Target, an HxsD-like protein from Lachnospiraceae: MNRMTLQKEIYPKSAIEETIQAFSRIAKIHMEEEKENYYSLTFEQCLADPQRTMDEFGNYVLAETIRAAGGMYD

Starting binder, a 116-residue nanobody (VHH): QVQLVESGGGLVQPGGRLRLSCAASGFTDSIIYTQWYRQSPGTERELVAAIFIRSGSADYGDSVKGRFTISRDNAKTTVYLEMNSLKPEDTATYYCSAHTSAGEYWGRGTQVTVSS

Structure prediction before any mutation:
């Protein structure tokens, strides 16, 4: 199962949703929010290697999270 | 408006080298992932190489691994495919494709011919 988790305390839901949209042509990504402390994302039908895709997704969502935080102080 | 343009194809002898370019223009959404495909007449399109634009993380088809290198420029608007140790079986039309949140885009292709 190609799955990753993102801590709710660290990652805004909006940053995750924007990144899911951006990757929509690269993988089918489903987010589960049931757990108290984290989002769980599953990756299906990845064009590239699934682990590489998940790593790159994490890089993009982190970058979006930082950008949003920076925009808050500007 | 949105455009991908391949260049750098040509005729080369076995053992030779070529560098293909895929230049992107007119994109309003960031390109996330770019692939090179190739196709010979009567065959299915084959993935050659791919790159995640932000990180530069790359992947290659088994038949070209160790011989081809995919990269992008500092502005991240052009993706390159450096092809070394070329073989007759590398003869094909090479296409780049780019993936954004808005869609998948393709170039018109550039011909690579490897022959004595």

Residues are numbered sequentially along each chain, without an antibody numbering scheme. Every structure here is a model, and each statement about binding comes from computation rather than experiment.

The site is mostly helical. It combines a nonpolar patch (target A22, F23, I26, Y60 and the loop residues L47 and A48) with polar groups such as Q21, R52 and E56. In the starting complex, binder I32 and Y33 of CDR1 and H99 of CDR3 rest on the patch, while S101 lies beside target Q21 and A22. CDR2 contributes F52 and R54, along with polar bonds to target R52 and E56. Each round is compared with the reference, the best design up to that point, beginning with the starting nanobody.

## Round 1: F52→N

Binder F52 in CDR2, whose ring lies against target I26, A48, R52 and E56, becomes asparagine. The mutation is predicted to diminish binding sharply and is dropped. The variant cannot be placed reliably on the target. A short polar amide probably cannot replace the broad nonpolar surface of the ring.

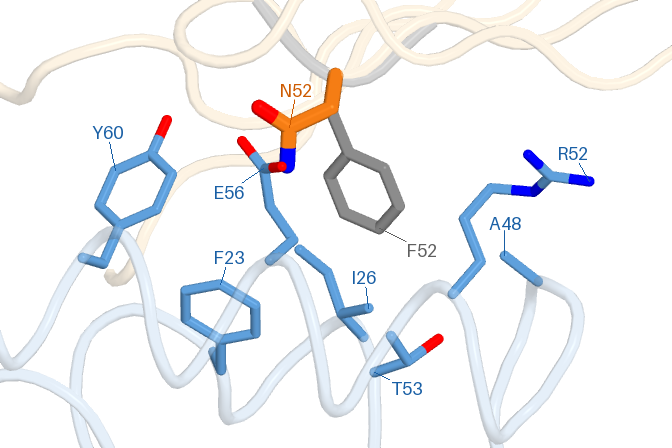
F52→N laid onto the earlier design's pose near target I26, A48, R52 and E56, with the old side chain gray, the new one orange and target residues blue. Dashes in these pictures mark polar contacts in a single prediction; only those that persist from model to model count as bonds in the text.

## Round 2: S101→G

In CDR3, binder S101 leans on target Q21 and A22, and the mutation removes its side chain. This is predicted to boost binding, so the variant becomes the reference. The G101 backbone hydrogen-bonds to Q21 and to the backbone of A22. Elsewhere, binder R54 gains a backbone hydrogen bond to target E56 and a contact with target N59. Glycine likely lets the loop approach the helix closely enough for main-chain bonding.

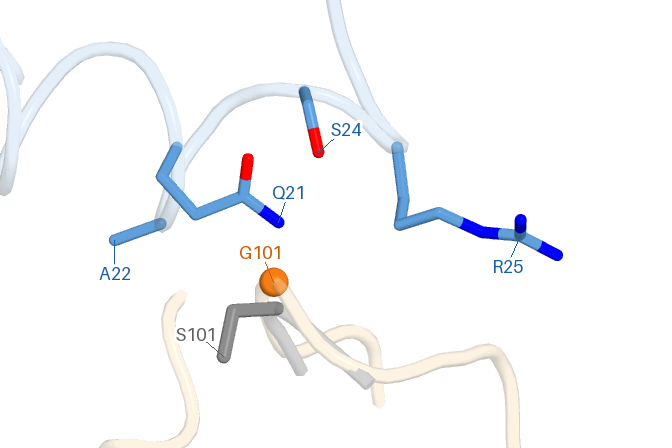
S101→G beside target Q21, A22, S24 and R25.

## Round 3: S30→T and G101→I

Binder S30 in CDR1 touches and hydrogen-bonds to target Y60, while G101 bonds through its backbone to target Q21 and A22. Together, the mutations are predicted to diminish binding greatly, and neither is kept. T30 makes no lasting contact, and I101 rests on target E18 and A22 without glycine's hydrogen bonds. Binder R54 and S55 also lose their backbone bonds to target E56. Isoleucine may hold the loop off the helix, but either mutation could be responsible.

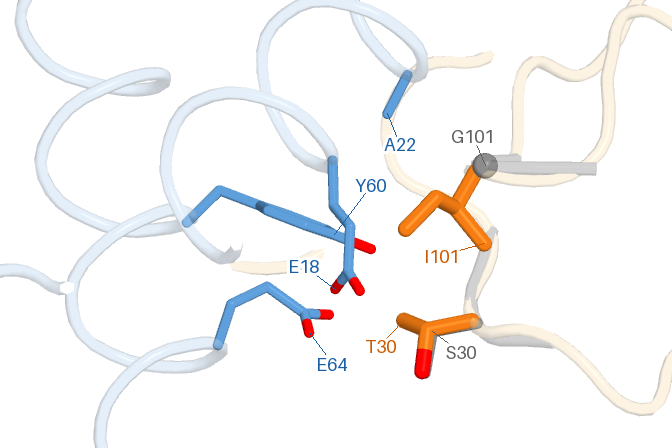
G101→I and S30→T near target E18, A22, Y60 and E64, with the old binder laid onto the new pose.

## Round 4: E104→T

Binder E104 in CDR3 has no persistent contact with the target. Replacing it with threonine is predicted to boost binding substantially, and the new reference carries both G101 and T104. The threonine only grazes target R25, so direct contacts do not explain the gain. A small, polar, β-branched residue may favor a suitable loop conformation.

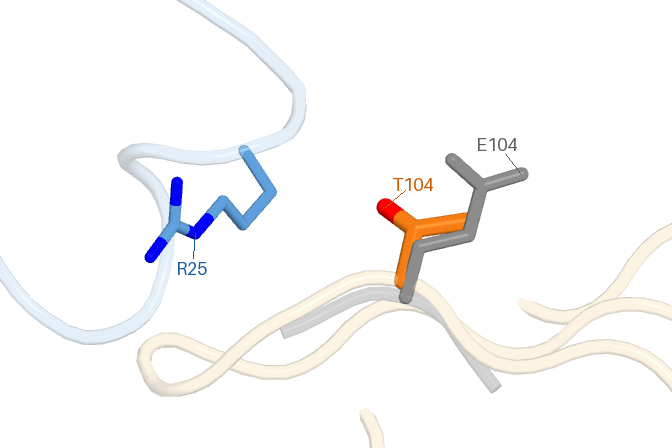
E104→T near target R25.

## Round 5: F52→K

Lysine replaces binder F52, which in this reference contacts target A48, R52, T53 and E56. Binding is predicted to diminish steeply, and phenylalanine stays. Modelling yields no dependable complex. Although lysine could in principle pair with target E56, it lacks a flat ring and would bring a positive charge near target R52, both plausible liabilities.

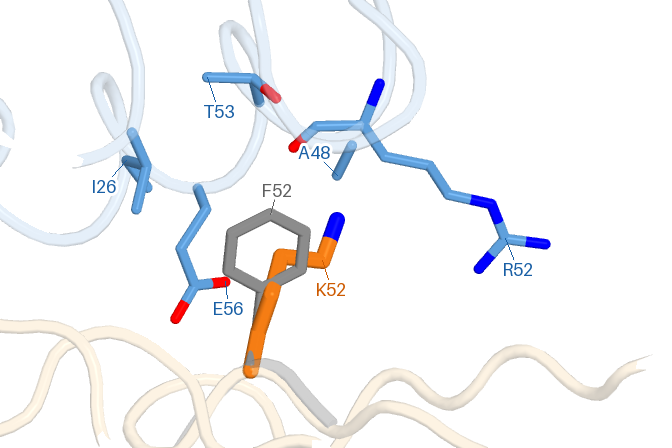
F52→K laid onto the earlier design's pose, near target I26, A48, R52, T53 and E56.

## Round 6: F52→Y

This mutation adds a hydroxyl to binder F52, the ring set against target A48, R52, T53 and E56. It is predicted to diminish binding by a wide margin and is discarded. Y52 contacts target I26, A48, R52 and E56 and hydrogen-bonds to T53, while binder R54 loses touch with target N59. The new bond may not repay the cost of stripping water from the hydroxyl and fitting it into the site.

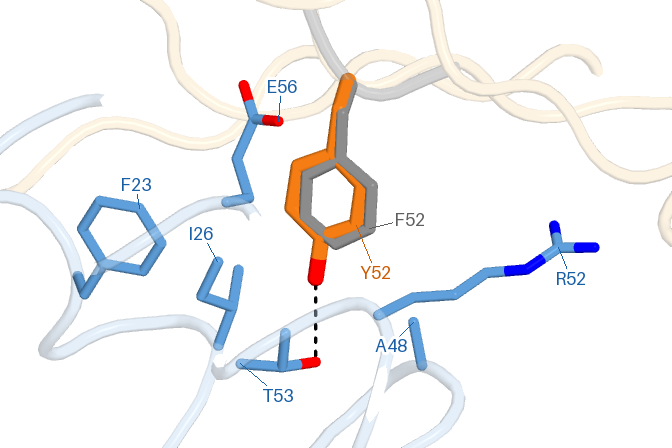
F52→Y among target F23, I26, A48, R52, T53 and E56.

## Round 7: G103→L

Binder G103 in CDR3, which only brushes target R25, becomes leucine. The change is predicted to diminish binding severely, leaving the reference as it is. L103 has the same marginal contact, and binder G101 gains a backbone hydrogen bond to target S24. These contacts do not account for the loss, though a nonpolar side chain with little to cover may be unfavorable here.

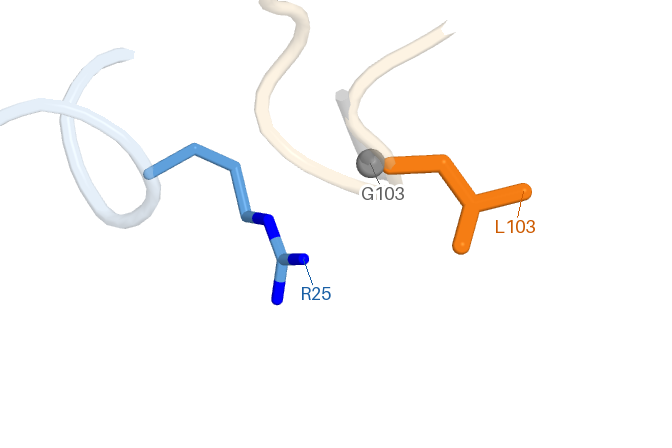
G103→L near target R25.

## Round 8: I32→P

Proline replaces binder I32, a CDR1 residue nestled against target A22, F23 and Y60. Because this is predicted to diminish binding, isoleucine is retained. P32 still meets F23 and Y60 but no longer A22. Backbone hydrogen bonds from binder R54 to target E56 and from binder A102 to target R25 also disappear. Proline's constrained backbone may reshape CDR1 and shift the neighboring loops.

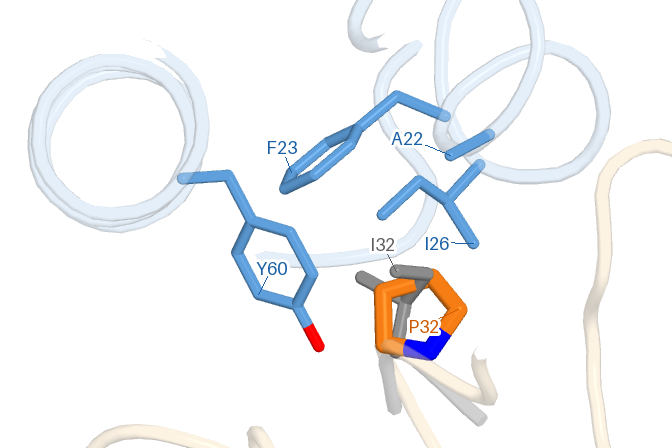
I32→P against target A22, F23, I26 and Y60.

## Round 9: F52→M and R54→W

Both mutations fall in CDR2. Binder F52 contacts target A48, R52, T53 and E56, and binder R54 lies along target N59 and Y60 with its backbone bonded to E56. The pair is predicted to diminish binding heavily and is set aside. No trustworthy binding arrangement emerges. Losing the ring at 52 would fit the earlier rounds, but the effect of tryptophan at 54 cannot be separated from it.

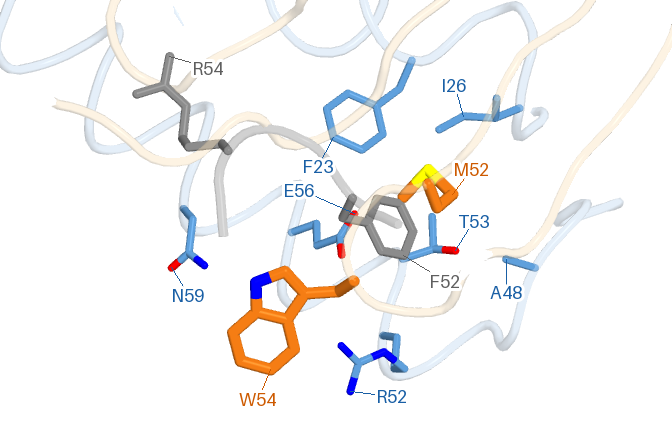
F52→M and R54→W with target F23, I26, A48, R52, T53, E56 and N59.

## Round 10: I32→L and G103→F

Binder I32 sits against target A22, F23 and Y60, whereas G103 just skims target R25. With both replaced, binding is predicted to diminish, and the reference stands. L32 trades A22 for I26, and F103 remains peripheral. Binder F52 moves from target T53 toward I26, G101 gains a bond to target S24, and R54 loses its links to target E56 and N59. The altered branching at 32, the nonpolar ring at 103, or both may be the cause.

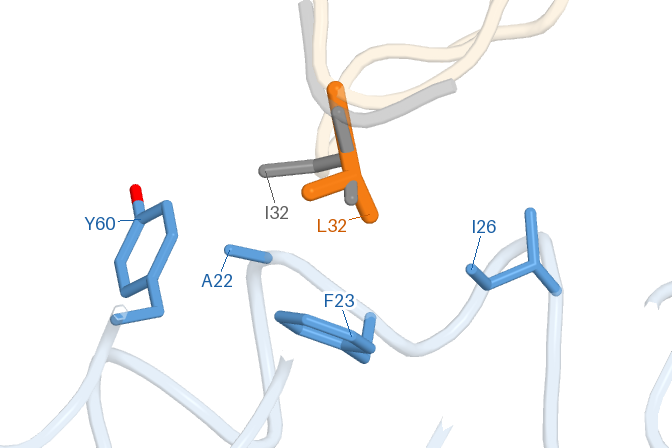
I32→L against target A22, F23, I26 and Y60.

## Round 11: G101→S

Binder G101, backbone-bonded to target Q21 and A22, reverts to serine, now with T104 present. The reversion is predicted to diminish binding, so glycine remains. S101 touches Q21 and A22 but exchanges those hydrogen bonds for a backbone bond to target R25. Consistent with round 2, even a small side chain seems to obstruct the favored approach to the helix.

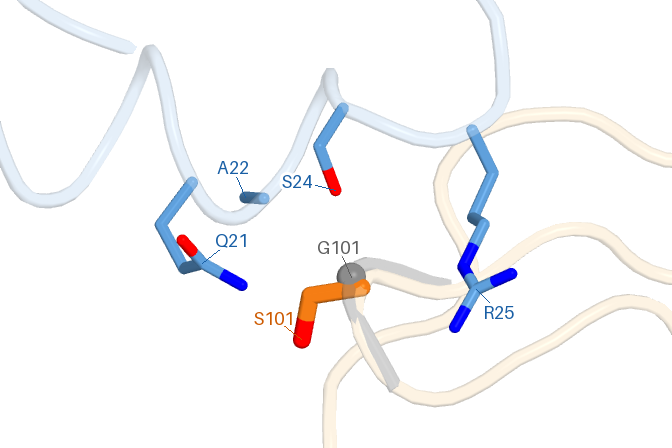
G101→S beside target Q21, A22, S24 and R25.

## Round 12: G103→W

Tryptophan takes the place of binder G103, which has only a glancing contact with target R25. This mutation is predicted to diminish binding and is not adopted. The indole makes little contact with R25, and binder G101 again bonds to target S24. Size alone is an unlikely explanation, since the smaller leucine fares worse. Poorly buried nonpolar surface could be the shared problem.

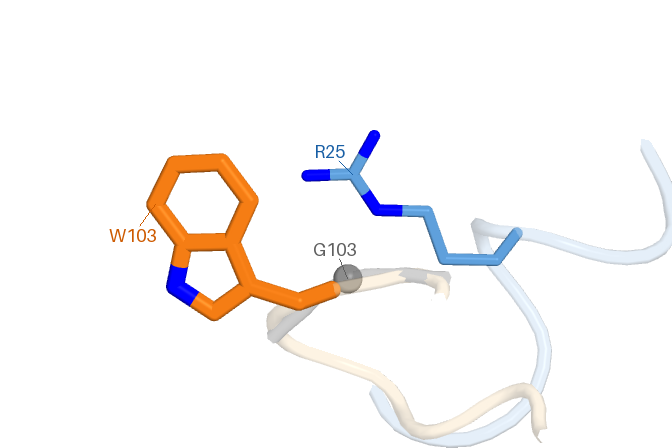
G103→W near target R25.

## Round 13: D59→S

Binder D59 in CDR2 forms a salt bridge with target R52 in the starting model but only a faint contact in the reference. Serine here is predicted to leave binding essentially unchanged, and aspartate is kept. S59 touches R52 just as lightly, suggesting that this charge pair contributes little.

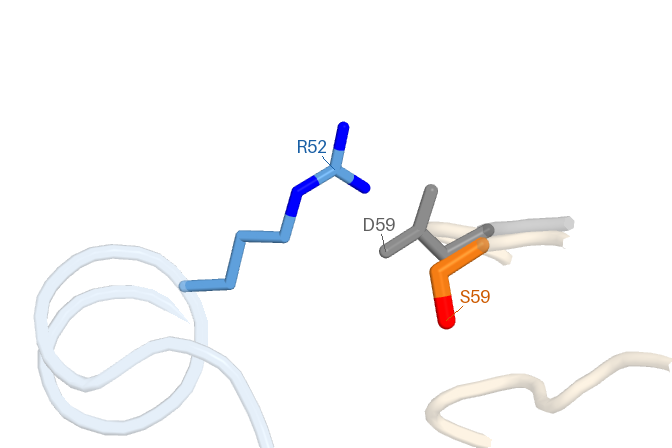
D59→S near target R52.

## Round 14: G103→D

Binder G103, at the fringe of target R25, becomes aspartate. Predicted binding holds about level, and the reference does not change. D103 hardly reaches R25 and forms no salt bridge. The bond from binder G101 to target S24 appears here too, so it does not track the outcome. Position 103 apparently accepts a small polar side chain more readily than a nonpolar one.

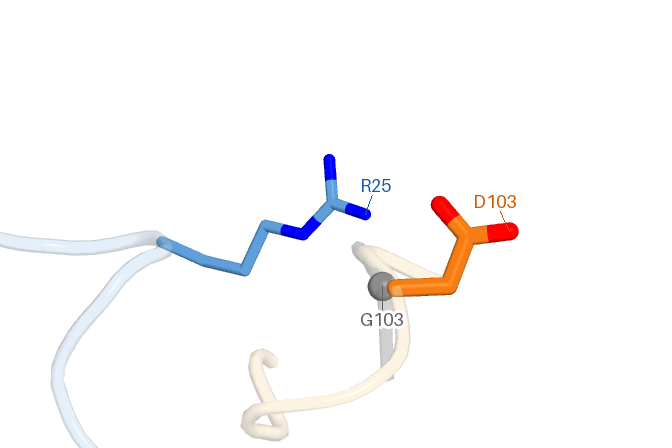
G103→D near target R25.

## Round 15: F52→W and T100→S

Binder F52 rests against target A48, R52, T53 and E56, while T100 in CDR3 lightly touches target A22 and R25. The combination is predicted to boost binding, and both mutations join G101 and T104 in the reference. W52 keeps A48, T53 and E56, leaves target R52 and reaches F23 and I26. S100 stays marginal, and binder I32 also gains I26.

The improvement comes even though binder R54 and S55 lose their backbone bonds to target E56, and R54 its contact with target N59. Fuller coverage of the nonpolar patch by the indole is a plausible reason, but neither mutation is tested alone.

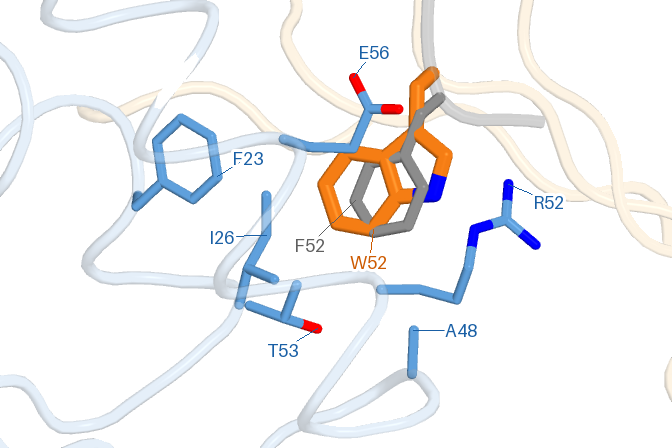
F52→W among target F23, I26, A48, R52, T53 and E56.

## Round 16: I32→V

Binder I32, now in contact with target A22, F23, I26 and Y60, is shortened to valine. Binding is predicted to stay much the same, so isoleucine remains. V32 gives up Y60 but keeps the rest. A β-branched nonpolar residue covering A22, F23 and I26 appears sufficient.

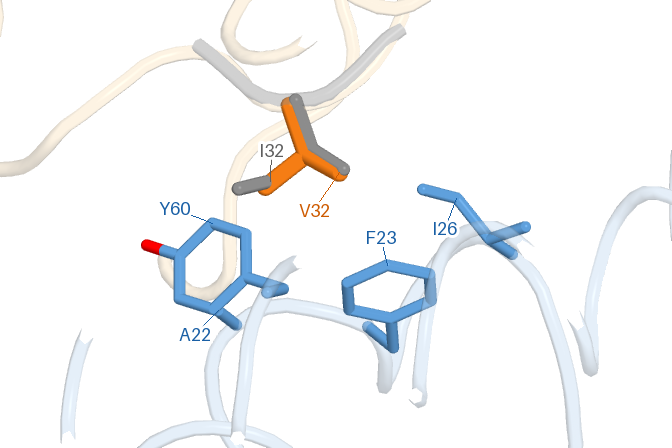
I32→V against target A22, F23, I26 and Y60.

## Round 17: Y33→K and A58→G

Binder Y33 in CDR1 covers target I26, L47 and A48, and binder A58 in CDR2 grazes target R52. Changing both is predicted to diminish binding, and neither mutation is carried forward. K33 only skims I26 and A48, and G58 makes no stable contact. Binder W52 shifts from target A48 to R52, and H99 loses target L47. Lysine probably suits this nonpolar surface poorly, although added flexibility at 58 could contribute.

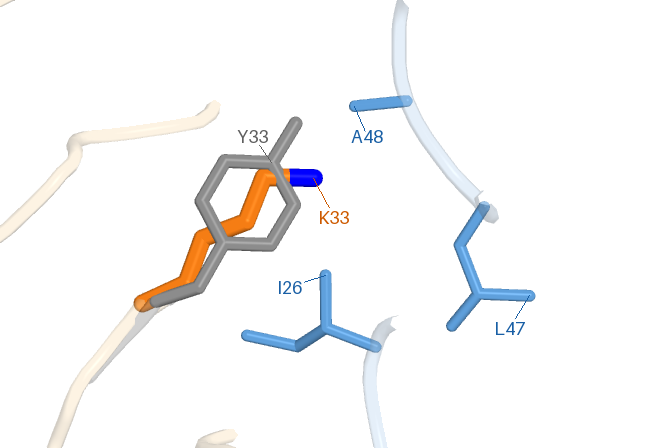
Y33→K near target I26, L47 and A48.

## Round 18: T104→L

Leucine replaces binder T104, which scarcely meets target R25. The mutation is predicted to diminish binding drastically, and threonine stays. L104 is equally peripheral, yet binder G101 and A102 lose their backbone bonds to target Q21 and R25, respectively, and W52 slides from target A48 to R52. Together with round 4, this suggests that position 104 acts indirectly, by shaping CDR3.

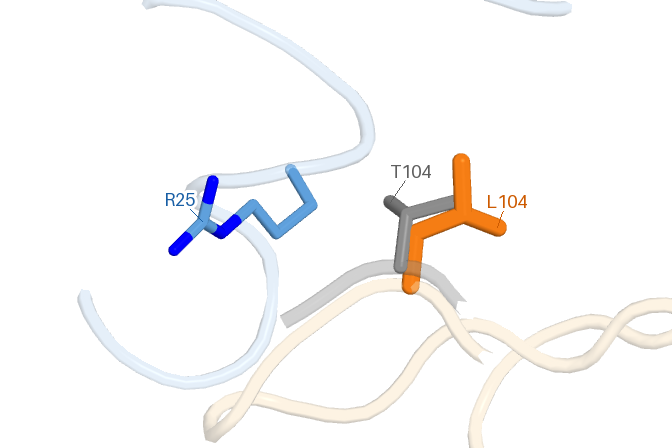
T104→L near target R25.

## The final design

The best design overall comes from round 15 and carries F52→W, T100→S, S101→G and E104→T. It is predicted to bind far better than the starting nanobody, and its interface is modelled with confidence.

Final sequence: QVQLVESGGGLVQPGGRLRLSCAASGFTDSIIYTQWYRQSPGTERELVAAIWIRSGSADYGDSVKGRFTISRDNAKTTVYLEMNSLKPEDTATYYCSAHSGAGTYWGRGTQVTVSS

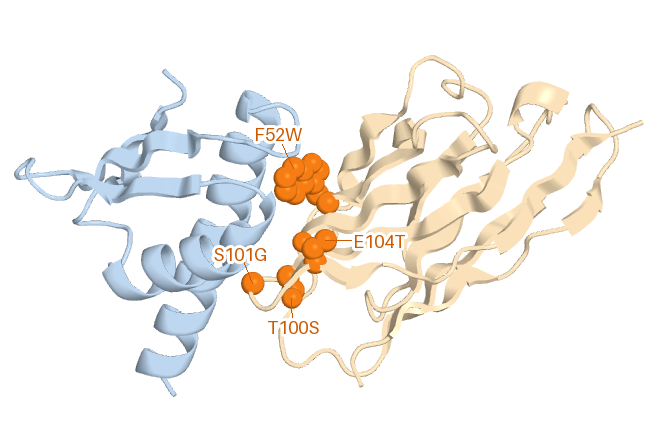
The whole final complex, with the target pale blue, the binder pale orange and side chains that differ from the start shown as orange spheres.

## What the predictions favor

The predictions favor close coverage of the target's nonpolar patch. Binder position 52 calls for an aromatic ring without a hydroxyl: phenylalanine or, in the best design alongside S100, tryptophan spanning target F23, I26, A48, T53 and E56. Position 32 suits isoleucine or valine against target A22, F23 and I26. Binder Y33, supported by Q35 and H99, covers the area around target I26, L47 and A48.

In CDR3, glycine is favored at 101, where the backbone bonds to target Q21 and A22 while A102 bonds to R25. Threonine is preferred at 104 despite little direct contact, and 103 accepts glycine or aspartate. In CDR2, R54 meets target Y60, and S55 and S57 hydrogen-bond to target E56 and R52, though none of these is tested alone. The salt bridge from binder D59 to target R52 appears in the final model but seems dispensable.

The predictions argue against asparagine, lysine or tyrosine at 52, proline at 32, a side chain at 101, bulky nonpolar residues at 103, and leucine or glutamate at 104. Lysine at 33 is also suspect, although it is tried only as part of a pair.